Client: The target is a putative Se/S carrier protein-like domain-containing protein from Bacillota. Its site centres on one helix and the loop after it, and the binder is an antibody Fv.

Target: MADPMPVTDYYVLFFSHTSGMALYEFVRQRGIRVRISPAPRAATSCCGMSLLVEQRELEAVKACIEVSGIEIDKIVLLPRQIDPMRHKFC

Starting design: VH: EVQLVESGGGLVQPGGSLRLSCAASGFTSDEPYWHWVRQAPGKGLEWVASIFPSVNFQSYADSVKGRFTISADTSKNTAYLQMNSLRAEDTAVYYCARYDLNLEVIGSGIYFEYWGQGTLVTVSS VL: DIQMTQSPSSLSASVGDRVTITCRASQSVSSNFAWYQQKPGKAPKLLIYSASTLQSGVPSRFSGSRSGTDFTLTISSLQPEDFATYYCQQRYGFTYTFGQGTKVEIK

In silico complex, binder last:
């Protein structure tokens, strides 16, 4: 009955690769750790790119979204996806 | 009750300097974003500078870049505008404005939610 | 650079009139648009943010809307206390741009 809780991460989803890369660069320039990751299969956006954000960085990433004014689709909390290789950008 | 109070305005000669202060009281948020907006006599509003302490970022209007510096002291709940190399066209009422980031609501944008009463800066020979 | 063209520059209206003020942005940054009210001798006050969301404490006679790069502030029934200058504001990148203002005078 008691399965272990899955490891979960936050994904920032975008409508375009351009917005995703712009936010990635802004966040990185602030010294905040995030990773480019394939968008989860549940995503409905046209771009397969997302930013993978650990919980401890989430508040700082949210602040960067507001400060940069870069449009995002949404932030989702999902079970961590195992990806031995990074996927191509959109 | 929340309040923003600007100070440090006055008369200064061209090429001179002034430092404006904006003291906040009554706020409960620890995520303040600060803005300076100016208004020349009989004219409209002009954004001058913003500071976003939680992400260590500042931005400036092109008209003031290299001459003005915005800063904040979180422990004193106070923002500052250092104005150097002042020109006649910098004559204005300078307003402090503030936005308190709400981390539960993202994507709504940053707006000038609270305003002080303004402080007059006159740059004249 | 973003420019905000606000029209009209001034208007006179009677109490009870419907008043409409428009701003056109030269480019759109879709999420950051606001309206401010400024009474003579006072600081501006935020009325509407996110193009159409009413700030707390603002009377329901105020509303905002967007169509593409055109943004509209409407006062459904003008009141004496609505005599003021109204400014639109849009963000582009890390900068903010105000419209030139619309002065509303009560007859």
């Amino acid at each position: 009955m008691a399965d272990p809780m899955p490891v979960t991460d936050y994904y920032v989803l975008f409508f375009s690769h351009t917005s995703g890369m712009a936010l990635y660069e802004f966040v990185r320039q602030r010294g905040i750790r995030v990773r480019i990751s394939p968008a989860p299969r549940a995503a409905t956006s046209c771009c397969g790119m997302s930013l993978l954000v650990e919980q401890r960085e989430l508040e700082a990433v949210k602040a960067c979204i507001e400060v940069s004014g870069i449009e995002i689709d949404k932030i989702v909390l999902l079970p961590r996806q195992i990806d031995p290789m990074r996927h191509k950008f959109c | 009750e929340v309040q923003l109070v600007e100070s440090g305005g006055g008369l200064v000669q061209p090429g001179g300097s002034l430092r404006l202060s904006c003291a906040a009281s009554g706020f409960t948020s620890d995520e303040p974003y600060w803005h300076w907006v100016r208004q020349a006599p009989g004219k409209g509003l002009e954004w001058v500078a913003s500071i976003f302490p939680s992400v260590n970022f500042q931005s400036y209007a092109d008209s003031v870049k290299g001459r003005f510096t915005i800063s904040a002291d979180t422990s004193k709940n106070t923002a500052y505008l250092q104005m150097n190399s002042l020109r006649a066209e910098d004559t204005a009422v300078y307003y402090c404005a503030r936005y308190d980031l709400n981390l539960e609501v993202i994507g709504s944008g940053i707006y000038f939610e609270y305003w002080g009463q303004g402080t007059l800066v006159t740059v004249s020979s | 650079d973003i420019q905000m063209t606000q029209s009209p520059s001034s208007l006179s209206a009677s109490v009870g009139d419907r008043v409409t003020i428009t701003c056109r942005a030269s480019q759109s940054v879709s999420s950051n648009f606001a309206w401010y009210q400024q009474k003579p001798g006072k600081a501006p006050k935020l009325l509407i943010y996110s193009a159409s969301t009413l700030q707390s404490g603002v009377p329901s006679r105020f509303s905002g809307s967007r169509s593409g790069t055109d943004f509209t502030l409407t006062i459904s029934s003008l009141q004496p206390e609505d005599f003021a200058t109204y400014y639109c504001q849009q963000r582009y990148g890390f900068t903010y741009t105000f419209g030139q203002g619309t002065k509303v005078e009560i007859k």

Consultant: All structures and binding effects here are inferred by computation, not observed. Numbering is sequential along each chain. Initially, heavy-chain Tyr33, Phe52, Val55 and Phe57 surround target Val67, while CDR-H3 lies along the helix from target Glu59 to Val67. Light-chain Arg91 and Phe94 meet the helix end.

Client: The first step pairs heavy-chain V55F and I110N. In CDR-H2, Val55 touches target Ala63, Cys64 and Val67; in CDR-H3, Ile110 touches target Glu66 and Val67. How do you rate the pair?

Consultant: Most likely very harmful. No reliable bound arrangement emerges. A bulky ring may crowd the helix, or asparagine may sacrifice nonpolar contact, but the effects cannot be separated.

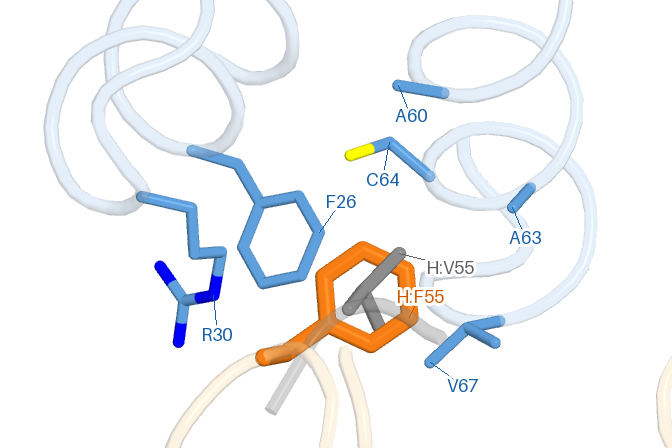
Heavy-chain V55F, with the old side chain gray, the new one orange, and target residues including Ala63, Cys64 and Val67 blue. These views use one predicted model apiece and draw its polar contacts as dashes; the text follows the consensus of the predictions, so the two can differ.

Client: Next come heavy-chain P53L, V105T and I110Q. Pro53 has no stable contact, Val105 grazes target Glu66, and Ile110 rests against target Glu66 and Val67. Does recognition improve?

Consultant: No, predicted recognition worsens sharply, and the complex cannot be placed with confidence. Losing proline may loosen CDR-H2, or the polar replacements may unsettle CDR-H3. The starting sequence remains the working design.

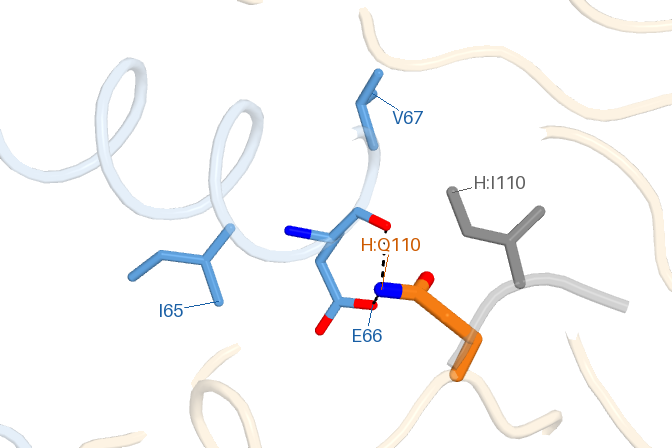
Heavy-chain I110Q beside target Ile65, Glu66 and Val67.

Client: Light-chain Ser31, in CDR-L1, has no lasting contact, and Gly93, in CDR-L3, just brushes target Ser68. Do S31N and G93L reduce affinity?

Consultant: No, they raise predicted affinity, and both enter the working design. Light-chain Leu93 reaches target Ile70 and light-chain Arg91 settles against target Gly69, though heavy-chain Leu103 loses its backbone hydrogen bond to target Lys62. Added hydrophobic contact is a plausible reason, but light-chain Asn31, still without a partner, could contribute indirectly.

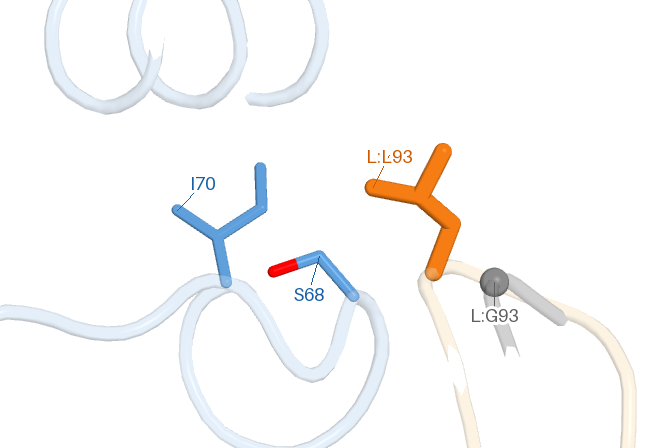
Light-chain G93L beside target Ser68 and Ile70.

Client: Now take heavy-chain V55I with light-chain R91F. Val55 contacts target Ala63, Cys64 and Val67. Arg91 hydrogen-bonds to the backbone of target Glu66 and Val67 and leans on Val67 and Gly69. Is this a worse binder than the working design?

Consultant: Yes, it is predicted to bind far worse. Heavy-chain Ile55 touches target Phe26 and Val67. Light-chain Phe91 keeps the packing but loses both hydrogen bonds. A new backbone bond between light-chain Phe94 and target Ser68 apparently cannot make up for these changes.

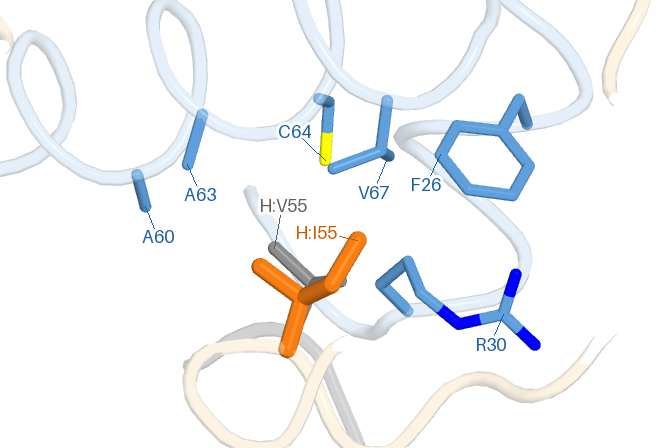
Heavy-chain V55I among target Phe26, Ala63, Cys64 and Val67.

Client: Heavy-chain Ile106 lies against target Lys62, heavy-chain Gly107 bonds through its backbone to target Glu66, and light-chain Phe94 touches target Phe26 and Ser68. Could I106T, G107Y and F94L together tighten the hold?

Consultant: No, a much looser hold is expected, with no dependable model of the complex. Glycine permits backbone shapes that tyrosine resists, so CDR-H3 may distort, although either other substitution could also be responsible.

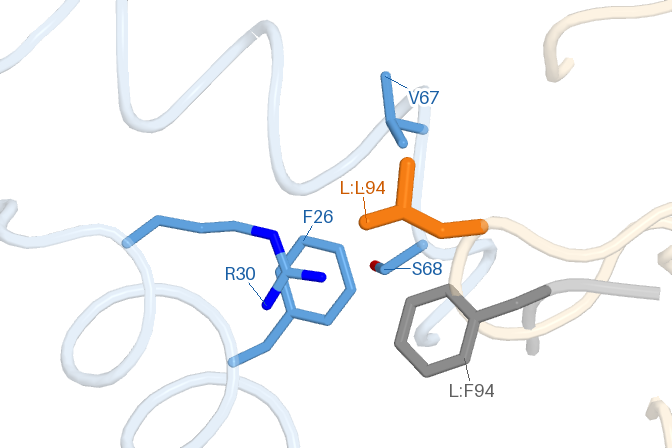
Light-chain F94L near target Phe26, Arg30, Val67 and Ser68.

Client: This step combines heavy-chain Y33L and F52Y with light-chain F94T. Both heavy-chain rings touch target Val67, while Phe94 meets target Phe26 and Ser68. Does the variant bind more tightly or more loosely?

Consultant: More tightly, by prediction, and all three are carried forward. Heavy-chain Tyr52 spans target Ala63 and Val67, heavy-chain Leu33 has no stable contact, and light-chain Thr94 keeps only target Ser68.

Elsewhere in the heavy chain, Val55 trades target Ala63 and Val67 for Ala60, Phe57 gains target Val67, Leu103 recovers its bond to target Lys62, and Gly109 loses its bond to target Glu66. Removing two rings may let the loops reseat, but no single substitution can take the credit.

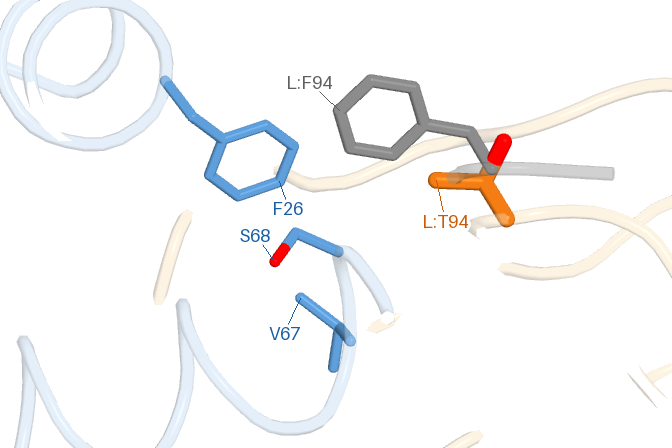
Light-chain F94T near target Phe26, Val67 and Ser68.

Client: Heavy-chain Ile110 now only skims target Glu66 and Val67. How do you rate I110D?

Consultant: Harmful, most likely. Heavy-chain Asp110 retains just a faint contact with target Glu66. The two negative charges may repel, or CDR-H3 may need isoleucine to support its shape.

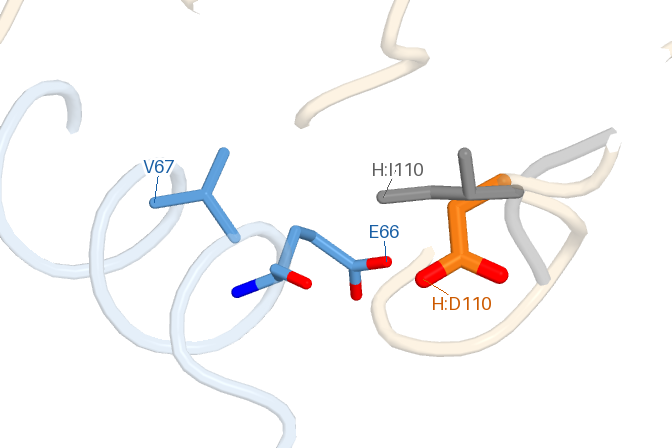
Heavy-chain I110D beside target Glu66 and Val67.

Client: Consider heavy-chain Y52K and F57W with light-chain L93K. Tyr52 covers target Ala63 and Val67, Phe57 covers target Phe26 and Val67, and Leu93 now lightly brushes target Val67 through Ile70. Is recognition improved?

Consultant: No, computed recognition is far worse, and no trustworthy pose results. Lysine is costly to bury against nonpolar surface, and tryptophan may be too large, but without contacts these remain guesses.

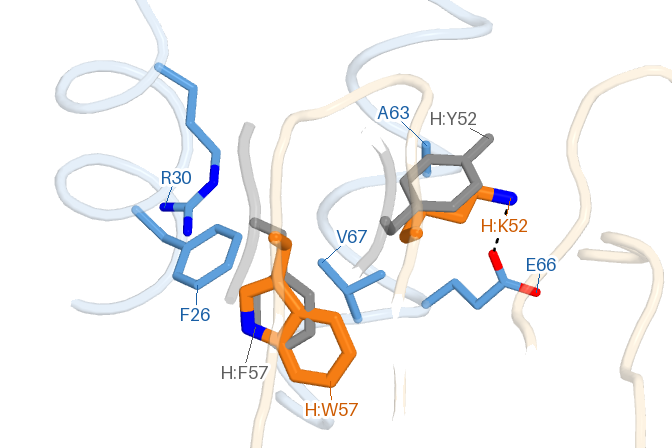
Heavy-chain F57W and Y52K near target Phe26, Ala63 and Val67.

Client: Heavy-chain Leu103, in CDR-H3, sits against target Glu59, Lys62 and Ala63, with a backbone hydrogen bond to Lys62. Does L103Y reduce affinity?

Consultant: Yes, predicted affinity falls greatly. Heavy-chain Tyr103 keeps the same neighbours but loses the bond, while heavy-chain Ile110 gains contact with target Glu66. An earlier improvement also loses that bond, so the larger problem may be fitting a bulky ring against the helix.

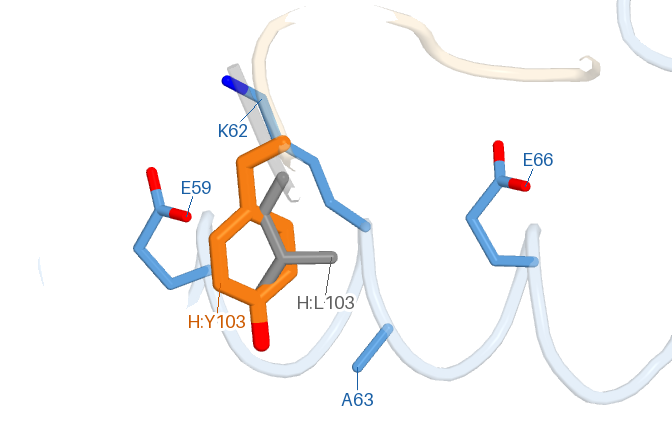
Heavy-chain L103Y against target Glu59, Lys62, Ala63 and Glu66.

Client: Heavy-chain Ile106 rests on target Lys62 and Glu66, while heavy-chain Ile110 grazes target Glu66 and Val67. Is the binder worse after I106V and I110L?

Consultant: Yes, it is modelled as binding worse. Heavy-chain Val106 contacts target Ile65 instead, and heavy-chain Leu110 presses more fully on target Glu66 and Val67. Both remain hydrophobic, which suggests that length or branching matters at one or both positions.

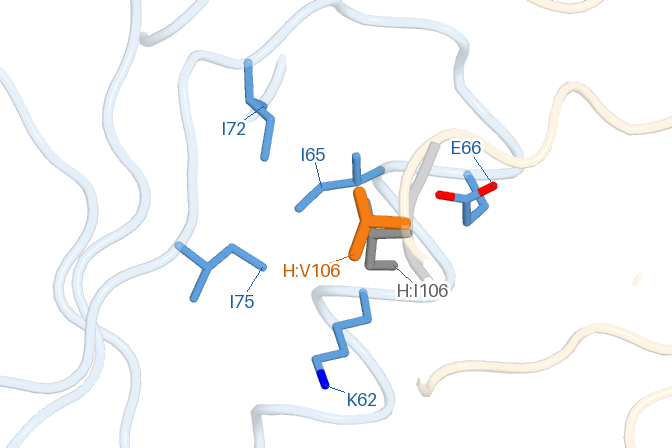
Heavy-chain I106V near target Lys62, Ile65 and Glu66.

Client: Light-chain Arg91 bonds to the backbone of target Glu66 and Val67, and light-chain Thr94 touches target Ser68. Could R91S with T94N give a tighter hold?

Consultant: No, the predicted hold is much looser. Light-chain Asn94 keeps target Ser68 and adds a backbone bond to it, but light-chain Ser91 makes no lasting contact. Serine is probably too short to reach the carbonyls exposed at the helix end, where arginine's positive charge is also well suited.

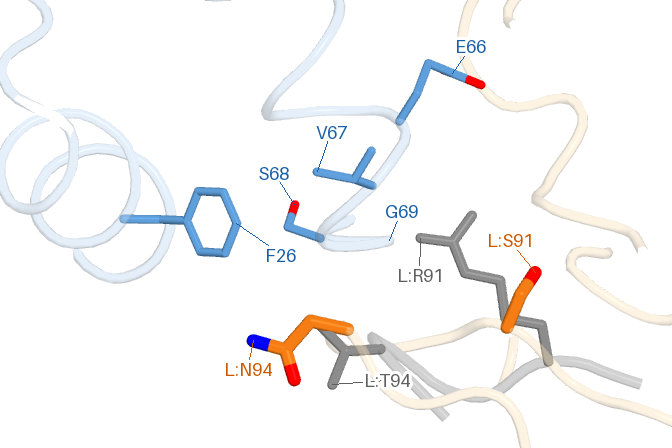
Light-chain T94N and R91S near target Glu66, Val67 and Ser68.

Client: From those same contacts, Arg91 on the target backbone and Thr94 on target Ser68, do light-chain R91Q and T94L make binding tighter or looser?

Consultant: Far looser, the predictions say. Light-chain Gln91 only brushes target Val67 and Ser68. Light-chain Leu94 meets target Phe26 and Val67, light-chain Leu93 and Leu94 gain backbone bonds, and heavy-chain Ile110 contacts target Glu66. These additions seem not to replace arginine's bonds, though the new leucine may carry its own cost.

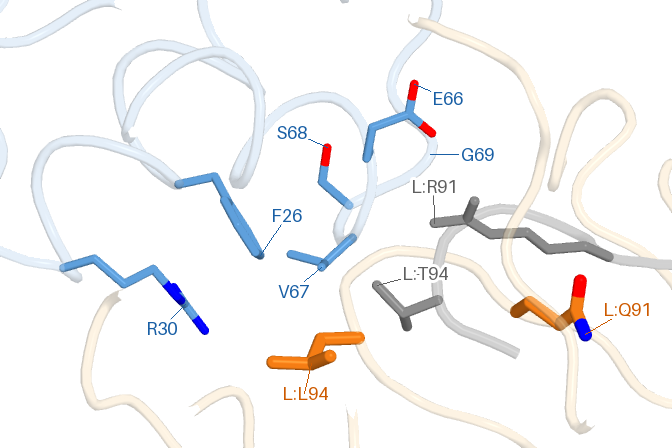
Light-chain T94L and R91Q near target Phe26, Glu66, Val67 and Ser68.

Client: Rate heavy-chain I106P with light-chain F33L and R91Q. Ile106 touches target Lys62 and Glu66, Phe33 in CDR-L1 has no stable contact, and Arg91 bonds to the target helix end.

Consultant: Most likely harmful. Heavy-chain Pro106 meets target Lys62 and Ile65. In the light chain, Leu33 stays out of contact, Gln91 lacks arginine's bonds, and Thr94 leaves target Ser68. New hydrogen bonds join heavy-chain Ser108 to target Glu66 and light-chain Asn32 to target Gly69, perhaps explaining why the loss is smaller than in the previous step.

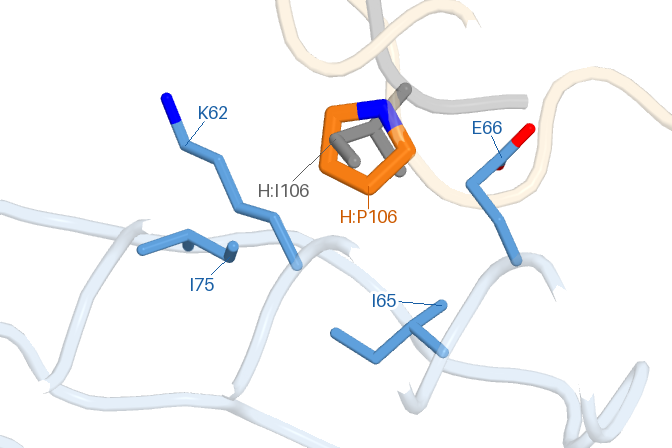
Heavy-chain I106P near target Lys62, Ile65, Glu66 and Ile75.

Client: Heavy-chain Leu101, in CDR-H3, nestles against target Ala63 and Glu66. Does L101F improve recognition?

Consultant: No, predicted recognition worsens greatly. Heavy-chain Phe101 keeps target Glu66 but exchanges Ala63 for Val67. The rigid ring probably cannot fit where leucine does, close to the small alanine.

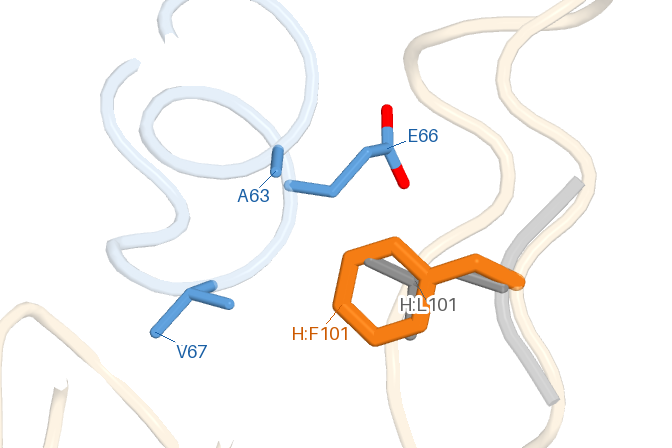
Heavy-chain L101F against target Ala63, Glu66 and Val67.

Client: Heavy-chain Glu31, in CDR-H1, has no consistent contact with the target. Does E31K reduce affinity?

Consultant: No, it raises computed affinity and joins the working design. Heavy-chain Lys31 only just reaches target Glu59, so direct contact explains little. Replacing a negative charge with a positive one near that acid plausibly helps at a distance.

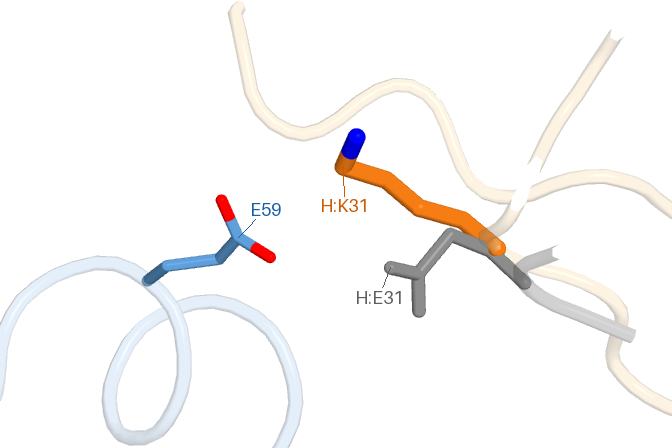
Heavy-chain E31K near target Glu59.

Client: Heavy-chain Ile106 now touches target Lys62, Glu66 and Ile72, and light-chain Thr94 touches target Ser68. Is the binder worse after I106E and T94L?

Consultant: Yes, it is expected to bind far worse. Heavy-chain Glu106 merely grazes target Asp73. Light-chain Leu94 again reaches target Phe26 and Val67, but heavy-chain Tyr52 loses target Val67, and heavy-chain Val55 loses target Ile32 and Cys64. Glutamate probably suits this partly nonpolar, partly acidic patch poorly, and leucine may shift the binder's seating.

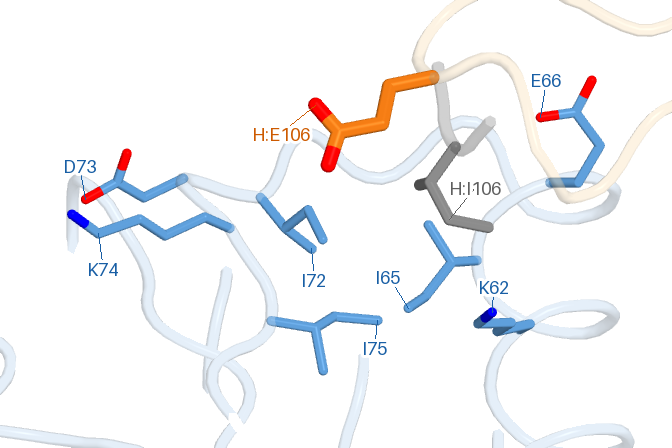
Heavy-chain I106E near target Lys62, Glu66, Ile72 and Asp73.

Client: Which design is best overall?

Consultant: The one carrying heavy-chain E31K, Y33L and F52Y with light-chain S31N, G93L and F94T. It is predicted to bind far better than the start, with a confidently modelled interface.

Its sequence: VH: EVQLVESGGGLVQPGGSLRLSCAASGFTSDKPLWHWVRQAPGKGLEWVASIYPSVNFQSYADSVKGRFTISADTSKNTAYLQMNSLRAEDTAVYYCARYDLNLEVIGSGIYFEYWGQGTLVTVSS VL: DIQMTQSPSSLSASVGDRVTITCRASQSVSNNFAWYQQKPGKAPKLLIYSASTLQSGVPSRFSGSRSGTDFTLTISSLQPEDFATYYCQQRYLTTYTFGQGTKVEIK

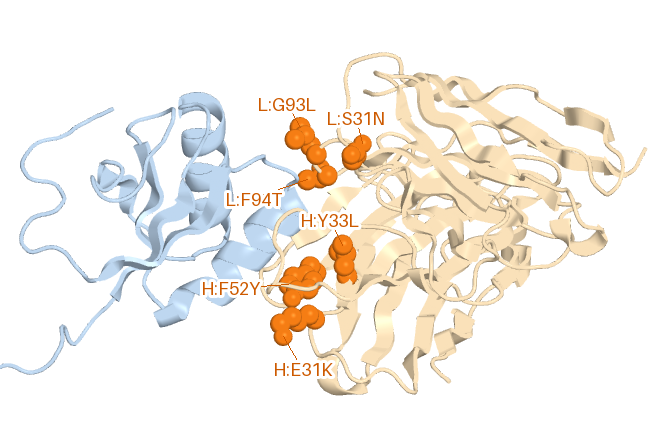
The whole final complex, with the target pale blue, the binder pale orange, and side chains that differ from the start as orange spheres.

Client: What does this target want from a binder?

Consultant: The predictions favor closely fitted nonpolar contact along the helix. In the heavy chain, that means aromatic Tyr52 and Phe57 around target Val67, compact Val55 by target Ala60 and Cys64, and aliphatic Leu101, Leu103 and Ile106 along target Lys62, Ala63 and Glu66. Heavy-chain Gly107 supplies a backbone bond, and a positive charge at heavy-chain position 31 is favored near target Glu59.

At the helix end, they favor light-chain Arg91 bonding to the target backbone, accompanied by light-chain Leu93 and a small Thr94 against target Ser68.

They argue most directly against aromatic rings at heavy-chain positions 101 and 103 and aspartate at 110. Every step replacing light-chain Arg91 or heavy-chain Ile106 also fares worse, though always alongside other substitutions, so both are best retained even when an alternative offers extra contacts.